The starting design was a 93-residue, three-helix minibinder modelled against the PH domain of human oxysterol-binding protein-related protein 1. None of the binders was made or assayed, so all structures and binding effects are predictions.

Target sequence: LKRYEGPLWKSSRFFGWRLFWVVLEHGVLSWYRKQPDAVHNIYRQGCKHLTQAVCTVKSTDSCLFFIKCFDDTIHGFRVPKNSLQQSREDWLEAIEEHSA

Starting binder: GAEEAERSARGHMGELRSAAAEMRRFMRTGRIPDRRELRRLRRVLARIERNFDEVQELAPRVADPEVRRRALRLLRRAQRVLDQFEEAGDRAQ

Predicted starting complex, target first:
């Protein structure tokens, strides 16, 4: 499995949408406040194992997707609109590969 | 220079410690924050993140190894507070 990473907005119940540098590696989704923290694997803000994770989307918002993890938690993400190289569909494909 | 970096780092460390303590005190209540409390907590988060970044940037430039070590320890403690608060939010969803 190839490491896949980039910026995503992540929903937080208490703090709204926050921008993170998100990393997919070895079946784990991890998020960091900034790219250098991800490079050095320090100050990770959270992570979820993607075993049997299920992604859902809303057709009315091409940047929005959700991941339901095996522990029943649901995590909302948005692809930044200025991301010319990564679409929501690119992220969904990468997540499916890491959850299989 | 190194003396300016140390003085600045100590100031930001004080602010970071205070803001992290404020967030931790709220978490100890065990309550789900209401709208007014969320606005306050968002301001506390902004203080934590700003001072966290300043301490993280300044720490390698501080000459006194004791201050540098305390700065790094404070960063880890502040991060743990944020992790705990985020986890509480995830469970409530």
């Amino acid at each position: 499995l190839k490491r896949y990473e980039g910026p995503l907005w992540k929903s937080s119940r208490f703090f709204g949408w926050r921008l993170f540098w998100v990393v997919l590696e070895h079946g784990v989704l991890s998020w960091y406040r900034k790219q250098p923290d991800a490079v050095h694997n320090i100050y990770r803000q959270g992570c979820k194992h993607l075993t049997q994770a299920v992604c859902t989307v809303k057709s009315t918002d091409s940047c929005l997707f959700f991941i339901k993890c095996f522990d029943d938690t649901i995590h909302g993400f948005r692809v930044p609109k200025n991301s010319l190289q990564q679409s929501r569909e690119d992220w969904l494909e990468a997540i499916e590969e890491h959850s299989a | 220079g190194a003396e300016e970096a140390e003085r600045s780092a100590r100031g930001h460390m004080g602010e970071l410690r205070s803001a992290a303590a404020e967030m931790r005190r709220f978490m100890r209540t065990g309550r789900i924050p209401d709208r007014r409390e969320l606005r306050r907590l968002r301001r506390v988060l902004a203080r934590i993140e700003r001072n966290f970044d300043e301490v993280q940037e300044l720490a390698p430039r501080v000459a006194d190894p004791e201050v540098r070590r305390r700065a790094l320890r404070l960063l880890r403690r502040a991060q743990r507070v944020l992790d705990q608060f985020e986890e509480a939010g995830d469970r409530a969803q």

The binder lay against the target mainly through helices 2 and 3. Its M23, P33, L38, L45 and F85 surrounded the target's F14 and F15. Its acidic E49 and D53 formed salt bridges to a basic patch of target R18, R33 and K34, while its F52, Q56, L75 and Q79 gathered around target Y43. Each mutant was compared with its parent, the best design at that point.

## Q56V

Q56V left predicted affinity about the same and was not kept. On helix 2, the glutamine had hydrogen-bonded to target K34 and D37, whereas valine retained only the contact with Y43. Those bonds apparently contributed little net benefit.

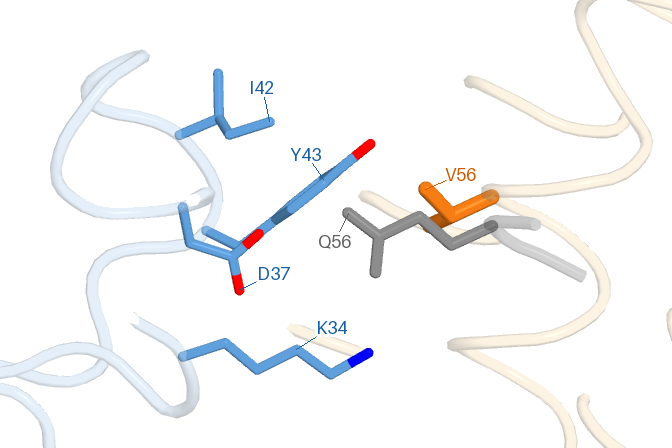
Q56V beside target K34, D37, I42 and Y43, with the old side chain in gray, the new one in orange and target residues in blue. Dashes in these pictures mark polar contacts in a single prediction; only those that persist from model to model count as bonds in the text.

## L38E

The L38E mutant was predicted to bind far worse and was discarded. This helix 2 leucine had rested against target F14, and the mutant could not be placed reliably on the target. Glutamate, with its charge close to a short hydrocarbon stem, may be poorly suited to covering an aromatic ring.

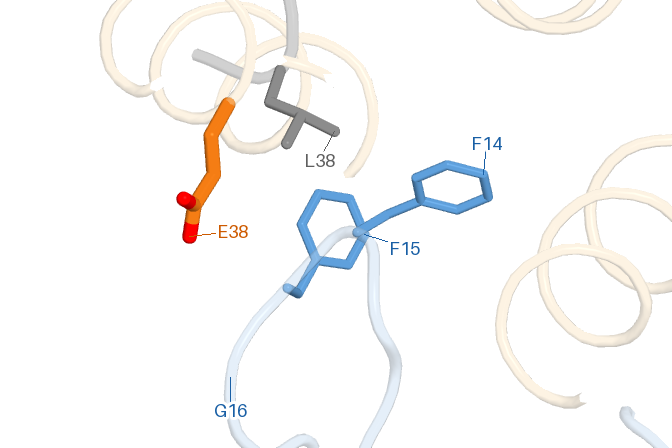
L38E with target F14, F15 and G16.

## D53W

With D53W, predicted affinity was far lower, so the parent stood. The helix 2 aspartate had paired with target R33 and K34, and no dependable binding arrangement emerged with tryptophan. Lost charge, added bulk or both could have been responsible.

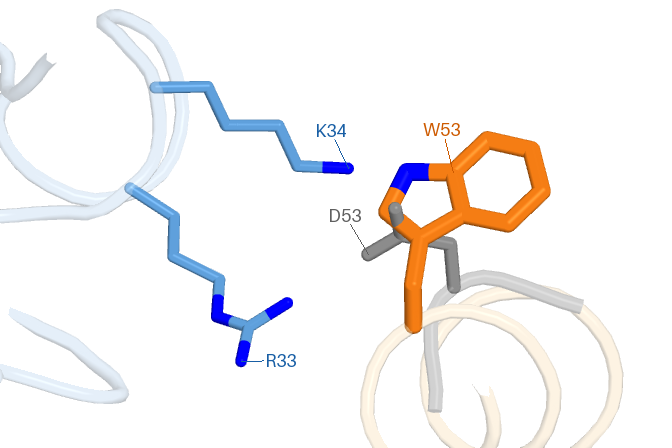
D53W with target R33 and K34.

## R76D

R76D was predicted to bind better, and this mutant became the parent. The helix 3 arginine had made no lasting target contact, and aspartate only grazed target Y43, so contacts did not explain the gain. A more negative binder may have better complemented this basic surface.

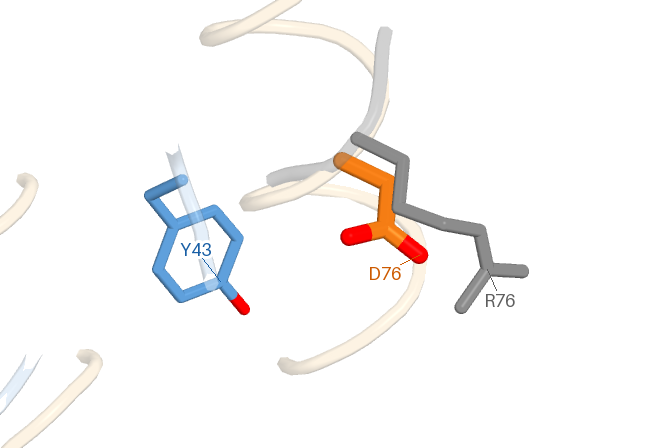
R76D with target Y43.

## Q79S+Q93A

Q79S+Q93A made no appreciable difference to predicted affinity and was set aside. On helix 3, serine preserved the glutamine's contacts with target Y43 and Q45 and added a hydrogen bond to the Y43 backbone. The terminal alanine largely withdrew from target R13, and binder D53 lost its salt bridge to target K34. Gains and losses may have cancelled.

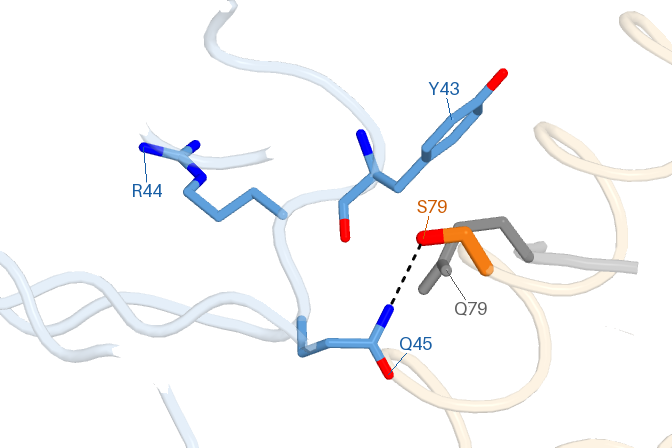
Q79S with target Y43, R44 and Q45.

## Q79S+D83A

Predicted affinity was far higher for Q79S+D83A, and both helix 3 substitutions were carried forward. Serine stayed against target Y43 and made both a side-chain and a backbone hydrogen bond with Q45. Alanine settled against Q45, which the aspartate had only brushed, and binder D90 gained a salt bridge to target K10. The smaller side chains may have let the helix seat more closely, although neither was tried alone.

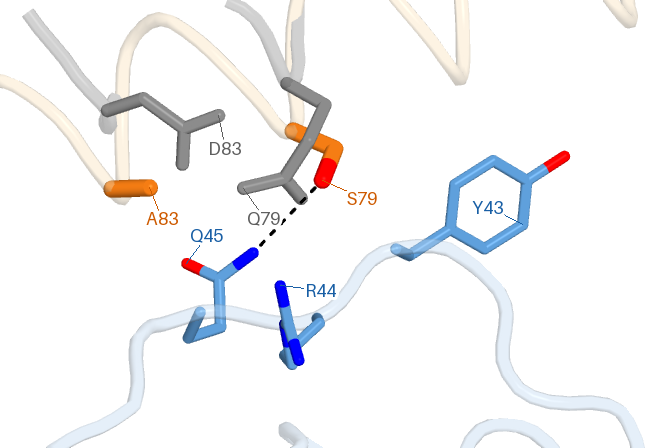
Q79S+D83A with target Y43, R44 and Q45.

## E86N

The E86N mutant was predicted to bind about as well as its parent, which was retained. The helix 3 glutamate had formed salt bridges to target K10 and R18 and a hydrogen bond to S12, while asparagine made only glancing contacts. Why these losses cost so little was unclear.

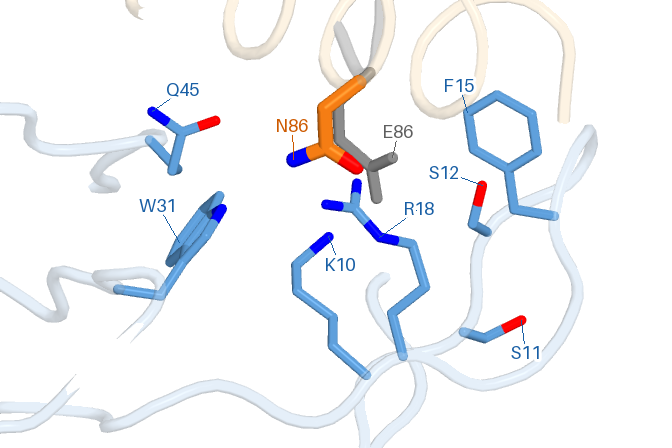
E86N with target K10, S12, R18 and their neighbours.

## L38R+L82M

L38R+L82M gave slightly higher predicted affinity and became the parent. On helix 2, arginine kept the leucine's contact with target F14, plausibly because its long stem and flat cationic group suit an aromatic ring better than glutamate does. On helix 3, methionine lay against target R33, which leucine had scarcely reached. Their contributions could not be separated.

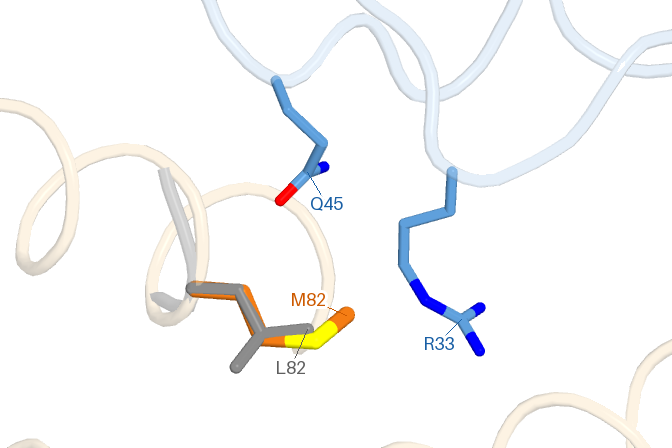
L82M with target R33 and Q45.

## M23L+G89M

The M23L+G89M mutant was predicted to bind worse and was dropped. Leucine on helix 1 lost the methionine's contact with target F15, while the new methionine on helix 3 pressed against F14, which glycine had hardly met. The binder shifted, separating its P33 from target F14 and its L45 from R18. Either lost support or added bulk might have displaced it.

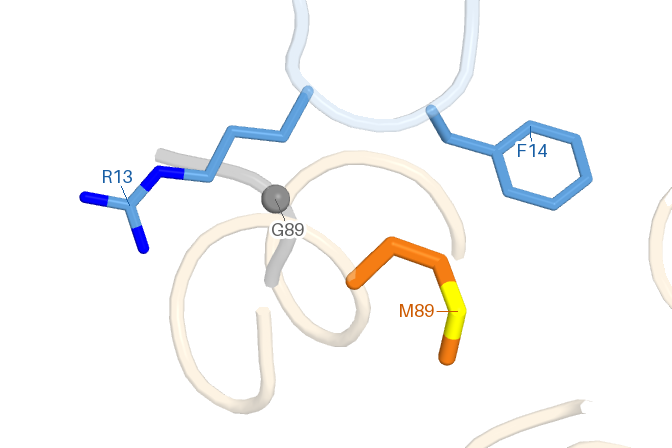
G89M with target R13 and F14.

## L41V

Predicted affinity was essentially unchanged by L41V, which was not adopted. Valine on helix 2 met target F15 more fully than leucine had, but hydrogen bonds to target S12 and R13 disappeared elsewhere, perhaps offsetting the closer fit.

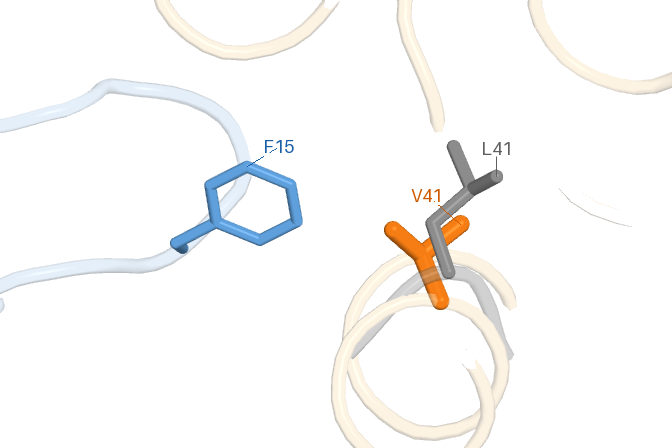
L41V with target F15.

## F52I+F85I

For F52I+F85I, predicted affinity was lower, and the parent was kept. On helix 2, I52 gave up the phenylalanine's contact with target Y43, whereas I85 on helix 3 still reached both F14 and F15. Losing the aromatic partner of Y43 was a plausible cause, although neither substitution was isolated.

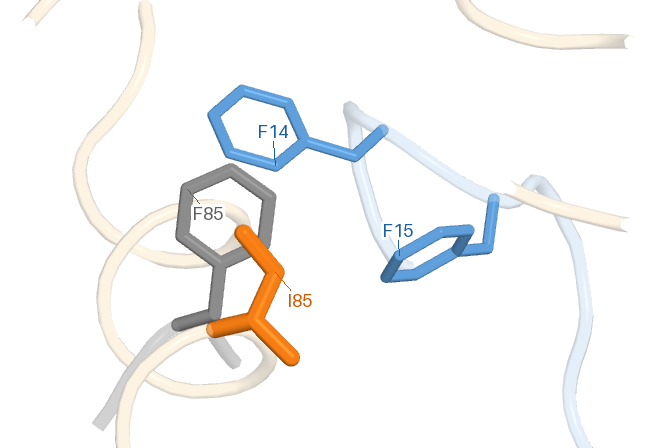
F85I with target F14 and F15.

## A88I+D90S

A88I+D90S was predicted to bind much like the parent and was not retained. On helix 3, isoleucine covered target F14 more fully than alanine had. Serine replaced the aspartate's salt bridge to target K10 with a hydrogen bond and lost its contact with H75, possibly an even trade for the added packing.

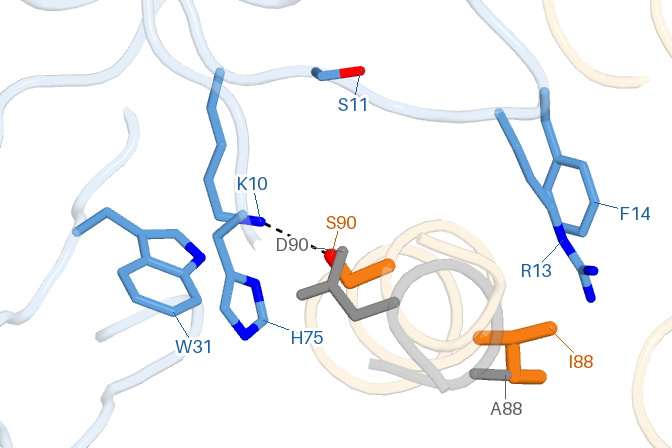
A88I+D90S with target K10, R13, F14, H75 and nearby residues.

## S79Q+E86S

S79Q+E86S lowered predicted affinity, and both helix 3 substitutions were rejected. The restored glutamine hydrogen-bonded to the backbone of target R44 instead of Q45, while S86 exchanged the salt bridges to target K10 and R18 for a hydrogen bond to W31. Since E86N had shed those bridges without evident cost, the larger residue at 79 was the likelier cause.

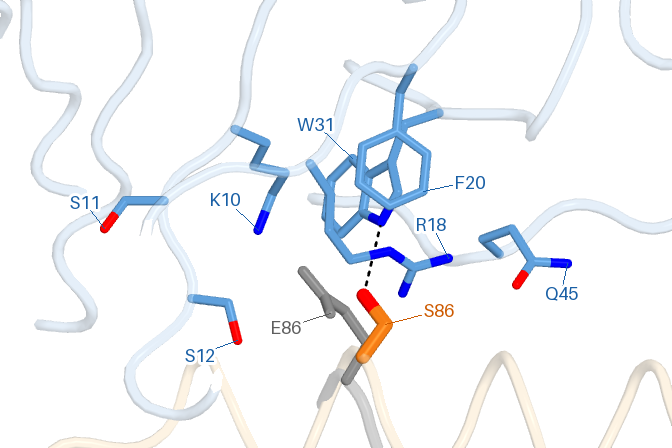
E86S with target K10, S12, R18, W31 and surrounding residues.

## F85A

The F85A mutant was predicted to bind slightly better and was carried forward. Alanine on helix 3 kept the contact with target F15 but released F14, which binder M27 and A88 now met. Removing the large ring may have let these neighbours close around F14.

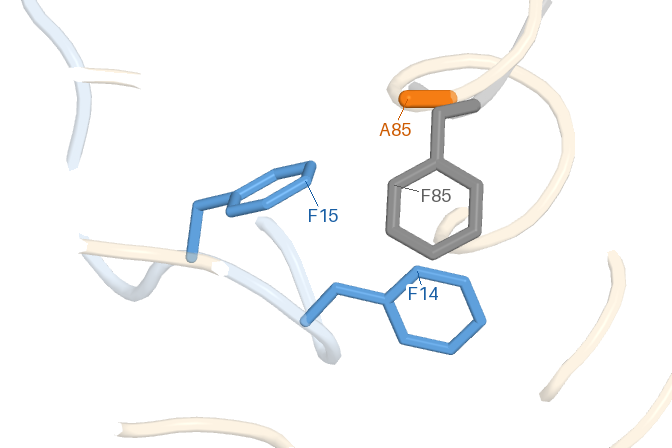
F85A with target F14 and F15.

## The final design and the target's preferences

The best design, L38R+R76D+Q79S+L82M+D83A+F85A, was predicted to bind far better than the start, with a confidently modelled interface.

Final binder: GAEEAERSARGHMGELRSAAAEMRRFMRTGRIPDRRERRRLRRVLARIERNFDEVQELAPRVADPEVRRRALRLLDRASRVMAQAEEAGDRAQ

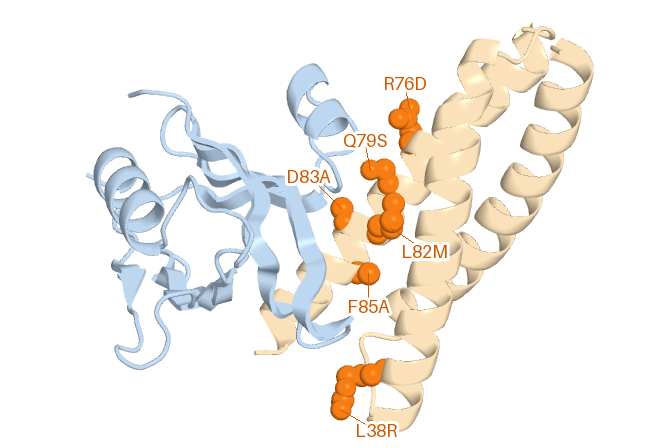
The final complex, with the target in pale blue, the binder in pale orange and side chains that differ from the start as orange spheres.

The predictions favored a binder that served three regions of the target. Target F14 and F15 were best enclosed by nonpolar side chains and arginines, supplied by binder M23, M27, P33, R38, R42, L45, A85, A88 and A92. Position 38 accepted leucine or arginine but not glutamate, and alanine sufficed at 85. Added bulk at 88 or 89 brought no gain in the pairs tried.

Across the target's basic surface, the predictions favored acidic partners. Binder E49, D53, E86 and D90 formed the salt bridges, and aspartate was preferred to arginine at the peripheral position 76. The bridges from E86 appeared dispensable, whereas tryptophan in place of D53 was strongly disfavored.

Around target Y43 and Q45, the favored arrangement kept the aromatic F52 on helix 2 and placed small residues, S79 and A83, together on helix 3, with M82 reaching to target R33. The pairs that removed the ring at 52 or returned glutamine to 79 both lowered predicted affinity and would be combinations to avoid.